Substitutions in a minibinder against dynein light chain tctex-type 1

The starting design was a 68-residue minibinder that lay against dynein light chain tctex-type 1, from Spirotrichea, by pairing two of its strands with strands of the target. All structures and outcomes here came from computation, so they are plausible predictions that no experiment has checked.

Target sequence: MENMDDDMDFNSEQVQKVAQQAVELVVGSDNIVYQKDKVNQWCQQIIETCIKDLAKLQKPFKYAVTCIITQNNGSGLQTAATAYWETKKDGLISVQLGSATFYCIVTIFAMSI

Starting binder: EPFYLPGKKKLEVITKFDKPVDFNALFMVFDKNGKILATPEYDLEGVKNFIIYDEKKLELTIRIYVPN

Predicted structure:
């Protein structure tokens, strides 16, 4: 019998690291400032990076990844993610990066098959 | 609250600001191998509901509240 893969479960630390690394890769440089004509592209690049790295985990999940990039003009910011799902198997993580000119908020929902 | 059948899932992300801000939001749904199952459609007025086809219904709502 082959070894059973106990890492088939949701691992929030792994998924959080994927999201954090994706955000840092695309918008983590000090040279990045809010640019209205670029933020859609940055959201796409972040999500595509998450897709690649989550696929490498080879776990039996479908994923929903949301990415919000907003101007930072001193506004208060509150964010929450909720789900009605399989609480024993499904999981979510959220990461946030703030700079002087923008916030980036990524949420990943992992949904077991 | 609605009853959920086995396998039906409802996801929600809510973001609130206390000043007008410019923003962009995007999402994708994909399987374990990176195959895209749903691509974005959202309303910049802050609420988007969608159902993706896979083997089960999934509703994802993104709400962004911005003062006038």
């Amino acid at each position: 019998m082959e070894n059973m893969d106990d890492d088939m479960d949701f691992n929030s630390e792994q998924v959080q690291k994927v999201a954090q690394q994706a955000v840092e890769l695309v918008v983590g440089s000090d040279n990045i400032v809010y640019q209205k004509d670029k933020v859609n592209q940055w959201c796409q690049q972040i999500i595509e990076t998450c897709i690649k790295d989550l696929a490498k985990l080879q776990k039996p999940f479908k994923y929903a990844v949301t990415c919000i990039i907003t101007q930072n003009n001193g506004s208060g910011l509150q964010t929450a993610a909720t789900a009605y799902w399989e609480t024993k198997k499904d999981g979510l993580i959220s990461v946030q990066l703030g700079s002087a000119t923008f916030y980036c908020i990524v949420t990943i929902f992992a949904m077991s098959i | 609250e609605p009853f959920y059948l086995p396998g039906k899932k409802k996801l929600e992300v809510i973001t609130k600001f206390d000043k007008p801000v410019d923003f962009n939001a995007l999402f994708m749904v994909f399987d374990k191998n990176g195959k895209i199952l749903a691509t974005p459609e959202y309303d910049l007025e802050g609420v988007k509901n969608f159902i993706i086809y896979d083997e089960k219904k999934l509703e994802l709502t993104i709400r962004i509240y911005v003062p006038n």

The binder's first strand, Lys10 to Phe17, made backbone hydrogen bonds along target Gln78 to Tyr84. Its second, Phe23 to Phe30, paired with target Tyr63 to Ile69 and laid side chains against a target helix. Each mutant was compared with the baseline, meaning the best design up to that point, and every substitution was in the binder.

1. Lys32→Glu changed a loop residue that rested on target Lys59 and shared a backbone hydrogen bond with target Phe61. The modelled interaction got stronger, and this mutant became the baseline. Glu32 kept the backbone bond, touched target Ile113 and formed a salt bridge with target Lys62. A negative charge probably suited this lysine-bearing patch better than a positive one.

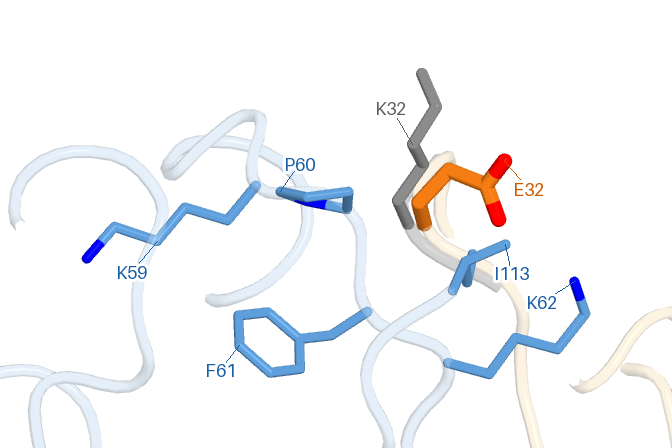
Lys32→Glu, with the old side chain gray, the new one orange, and target residues including Lys59, Lys62 and Ile113 blue. In every panel, a dashed line is a polar contact in that particular model; some don't hold up in repeat predictions, and the text doesn't count them.

2. Asp18→Glu/Asn24→Tyr replaced a loop residue hydrogen-bonded to target Ser75 and Gly76 and a second-strand residue touching target Val39. The result was a poorer predicted binder. Glu18 lost the side-chain hydrogen bonds, while Tyr24 also reached target Asn40 and Cys43. The ring may have crowded the helix, but this pair could not separate the two effects.

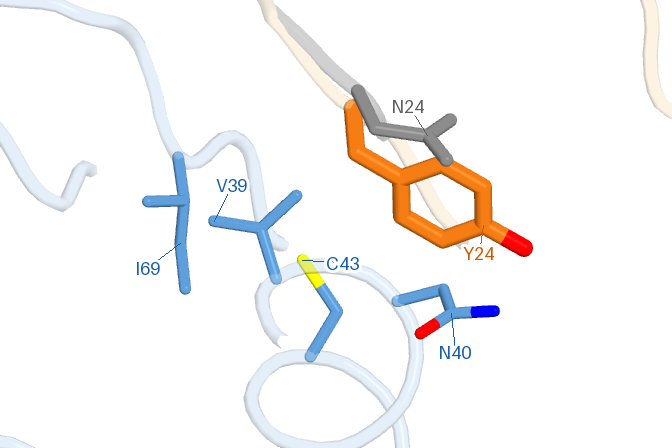
Asn24→Tyr beside target Val39, Asn40, Cys43 and Ile69.

3. Asn24→Ala shortened the same side chain next to target Val39. Predicted binding stayed about level, and the baseline stood. Alanine touched target Val39 and Asn40 and kept the backbone bond to target Ile69, suggesting that the amide was dispensable.

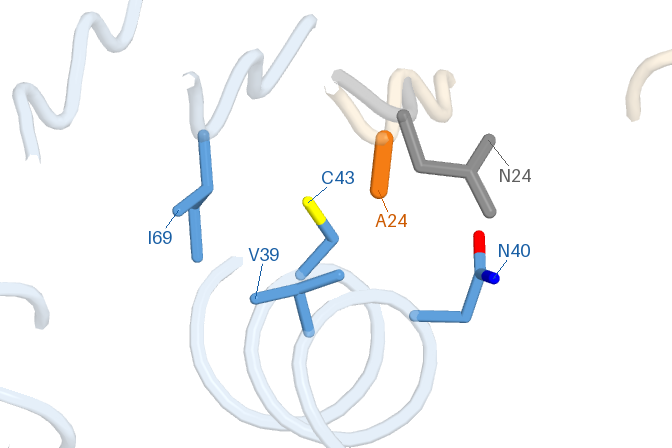
Asn24→Ala with target Val39, Asn40, Cys43 and Ile69.

4. Lys19→Ser/Gly34→Trp altered two loop residues, the first lying on target Ser75 and the second grazing target Ile51 and Ala55. The modelled interaction became much weaker. Ser19 hydrogen-bonded to target Ser75, Trp34 found no lasting partner, and binder Val13 and Leu26 each lost some packing. Replacing a flexible glycine may have strained the loop, though neither substitution was tested alone.

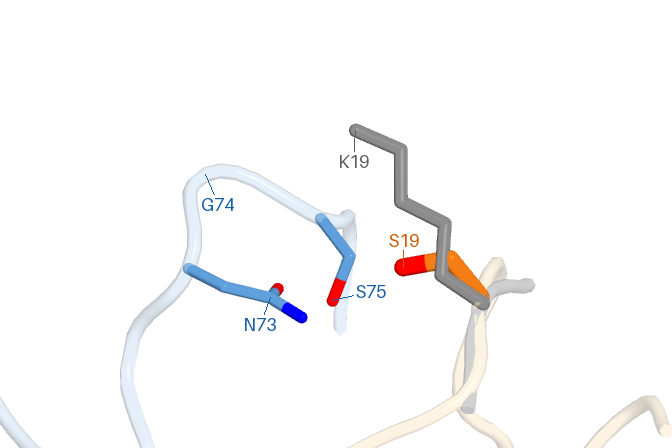
Lys19→Ser near target Asn73, Gly74 and Ser75.

5. Phe30→Tyr added a hydroxyl to a second-strand ring nestled among target Ile51, Leu54, Tyr63 and Val65. This was a far poorer predicted binder. Tyrosine met target Ile47 and Ile51 but no longer packed against the other three. The largely hydrophobic pocket probably could not house the polar group without shifting the ring.

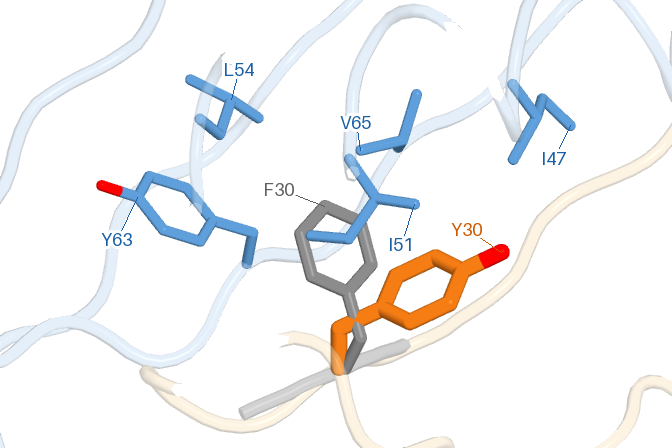
Phe30→Tyr among target Ile47, Ile51, Leu54, Tyr63 and Val65.

6. Lys10→Thr/Asp22→Gln changed a first-strand residue whose backbone paired with target Tyr84, and a loop residue that hydrogen-bonded to target Tyr34 and formed a salt bridge with target Lys36. The modelled interaction grew much stronger, and both substitutions joined the baseline. Thr10 kept the pairing, while Gln22 stayed against target Tyr34 and Gln71 but gave up that hydrogen bond and salt bridge. Threonine's preference for strands may have helped, but the contacts did not explain the gain, and neither change could be credited alone.

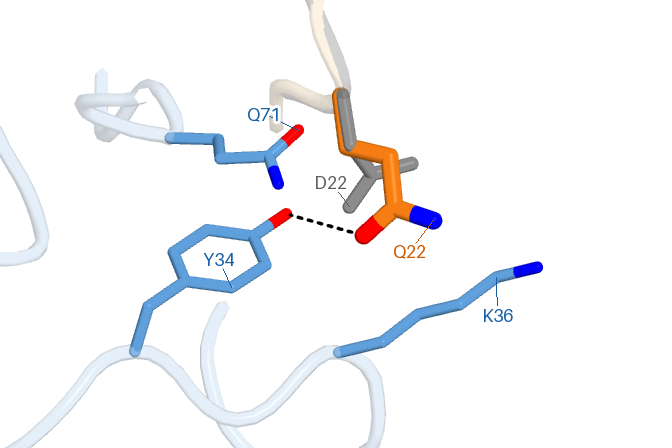
Asp22→Gln with target Tyr34, Lys36 and Gln71.

7. Asp18→Glu, now alone, lengthened the loop side chain bonded to target Gly76. The mutant was neither a better nor a poorer predicted binder and was not kept. Glutamate held the same contacts, hinting that Tyr24 had been the liability in mutant 2, although the baseline differed.

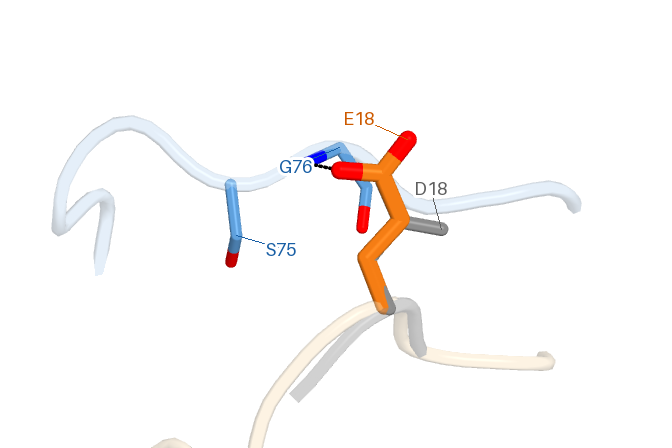
Asp18→Glu next to target Ser75 and Gly76.

8. Asp18→Gln/Asn68→Glu removed a charge beside target Gly76 and added one at the binder's last residue, which only brushed target Lys62. Little changed in the modelled interaction, so the baseline remained. Gln18 preserved the contacts and Glu68 stayed marginal, suggesting that position 18 did not need a charge.

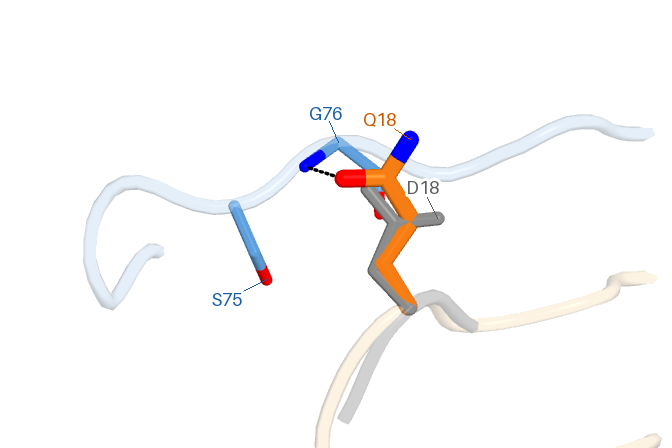
Asp18→Gln alongside target Ser75 and Gly76.

9. Phe17→Met/Asn33→Phe replaced a first-strand ring lying on target Thr70 and Leu77 and a loop residue that skimmed target Ala55. Predicted binding was much the same, and neither was retained. Met17 touched only target Leu77, and Phe33 remained peripheral. New contacts from the adjoining binder loop to target Gly74 and Ser75 may have offset the lost packing.

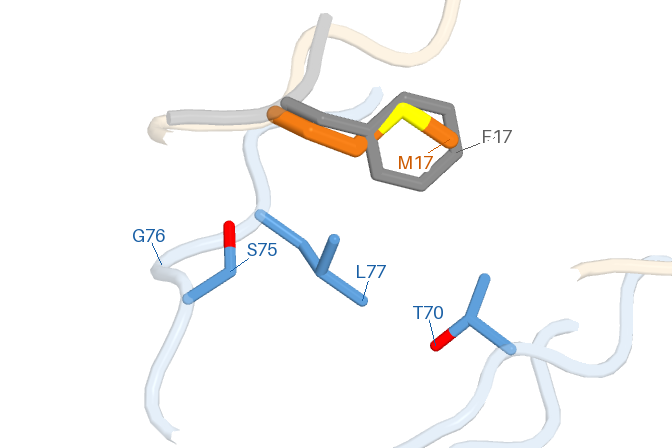
Phe17→Met with target Thr70, Ser75, Gly76 and Leu77.

10. Phe3→Tyr modified a loop ring that scarcely reached target Thr82 and Tyr84. The modelled interaction held steady, as did the baseline. Tyr3 gained a hydrogen bond to target Thr82, perhaps worth little at an edge where water could compete.

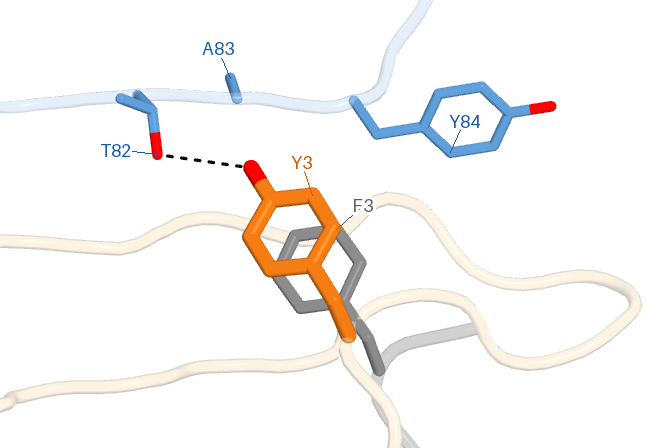
Phe3→Tyr near target Thr82, Ala83 and Tyr84.

11. Val13→Tyr enlarged a first-strand side chain seated against target Thr66, Thr107 and Phe109. It gave a poorer predicted binder. Tyrosine reached target Ile68, Thr79 and Ala81 and hydrogen-bonded to target Thr107, but left the other two original partners. Binder Ile14 and Thr15 lost their hydrogen bonds to target Thr79, so the bulk probably disturbed the strand.

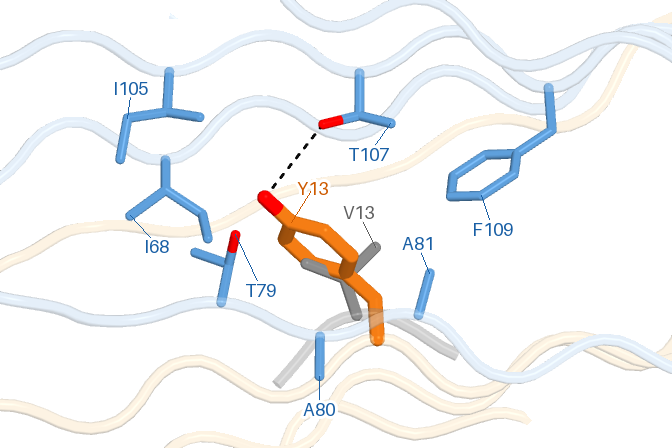
Val13→Tyr among target Ile68, Thr79, Ala81, Thr107 and Phe109.

12. Thr15→Val/Asn24→Ala removed a polar group from each interface strand, hydrogen-bonded to target Thr79 and Asn40 respectively. Predicted binding hardly moved, and the pair was set aside. Both bonds vanished, but Val15 still touched target Leu77, and Ala24 target Val39 and Asn40. Those side-chain bonds apparently contributed little.

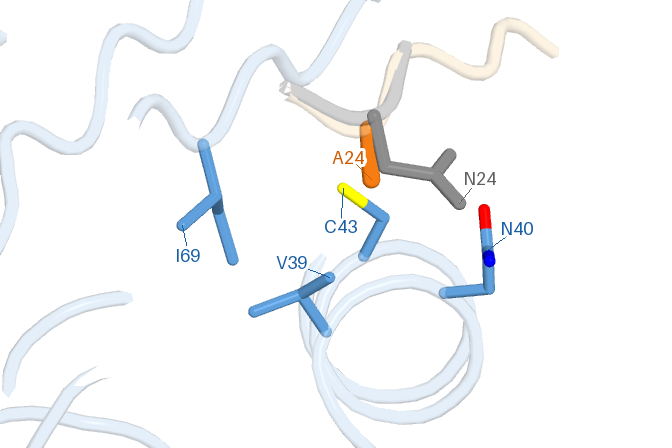
Asn24→Ala beside target Val39, Asn40, Cys43 and Ile69.

13. Val29→Met extended a second-strand residue in faint contact with target Tyr63 and Ala64. The mutant was a comparable predicted binder and was not adopted. Methionine settled against target Ala64, while binder Lys9 lost its hydrogen bond to target Ser112, possibly an even trade.

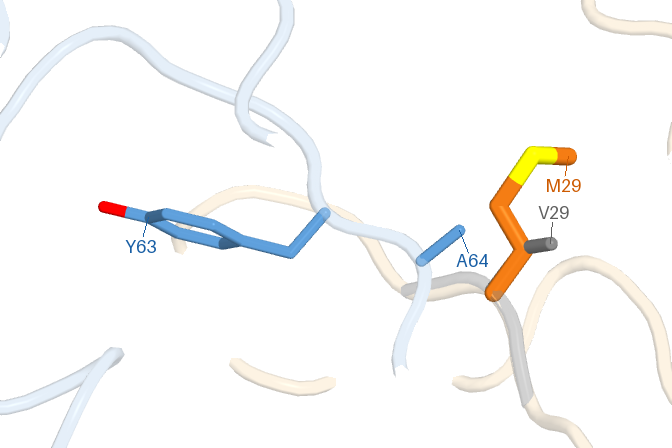
Val29→Met with target Tyr63 and Ala64.

14. Phe27→Leu/Ile62→Met changed second- and fourth-strand residues that both touched target Thr66, the latter also meeting target Ile68. The modelled interaction weakened sharply. Both replacements kept those partners, although binder Thr15 and Gln22 lost packing. The original shapes may have braced the binder's sheet, but the contacts gave no clear cause or single culprit.

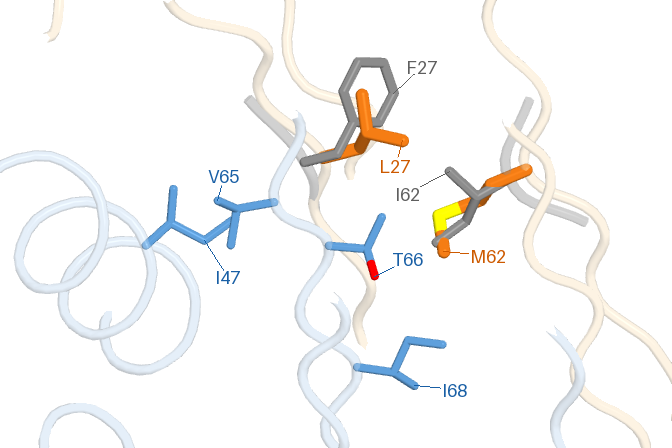
Phe27→Leu/Ile62→Met near target Ile47, Val65, Thr66 and Ile68.

15. Glu12→Asp shortened a first-strand residue whose backbone paired with target Thr82. A weaker modelled interaction followed. The pairing survived, though binder Lys9 lost its bond to target Ser112, as it had without cost in mutant 13. Aspartate's poor fit to strand geometry was a likelier cause.

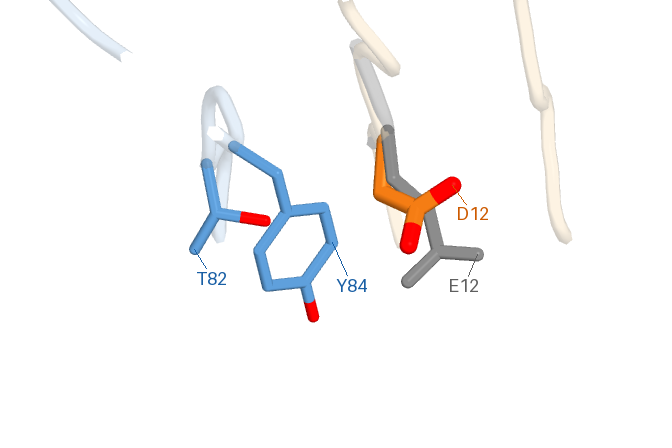
Glu12→Asp beside target Thr82 and Tyr84.

16. Glu12→Ser put a small, neutral residue at the same site opposite target Thr82. Predicted binding was essentially unchanged, and the baseline kept glutamate. Serine maintained the backbone bond, suggesting that strand compatibility mattered more here than length or charge.

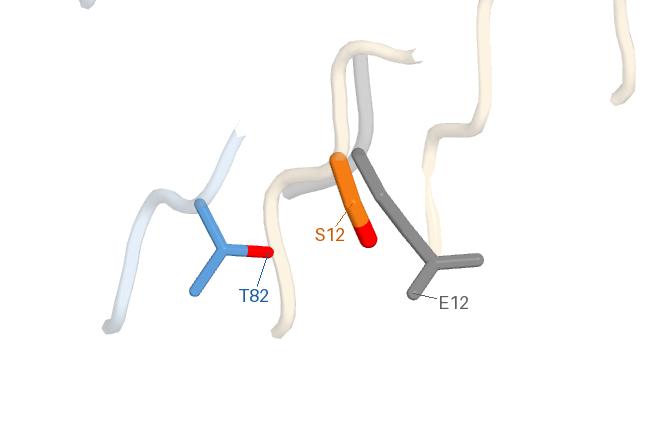
Glu12→Ser with target Thr82.

The best design overall was mutant 6, which carried Lys10→Thr/Asp22→Gln/Lys32→Glu. It was a far better predicted binder than the start, and its interface was modelled with confidence, although the salt bridge from binder Glu32 to target Lys62 no longer appeared.

Final binder: EPFYLPGKKTLEVITKFDKPVQFNALFMVFDENGKILATPEYDLEGVKNFIIYDEKKLELTIRIYVPN

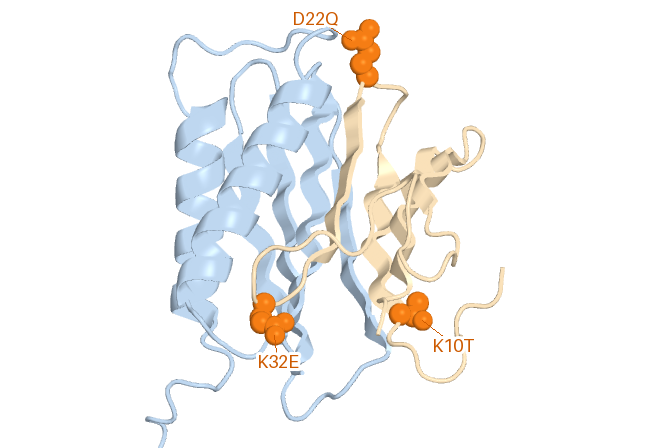
The final complex, with the target pale blue, the binder pale orange, and side chains that differ from the start as orange spheres.

Against this target, the predictions favored two backbone-paired strands with closely fitting hydrophobic side chains. Binder position 30 was best served by phenylalanine and position 13 by compact valine. Binder Leu11, Leu26 and Met28 supplied further packing but were never varied, and Phe27 and Ile62 were best kept together. The predictions also favored glutamate at 32, and threonine at 10 combined with glutamine at 22, while binder positions 3, 15, 17, 18 and 29 tolerated modest changes and 24 accepted alanine. They argued against tyrosine at 13 or 30 and probably 24, aspartate at 12, and serine at 19 combined with tryptophan at 34.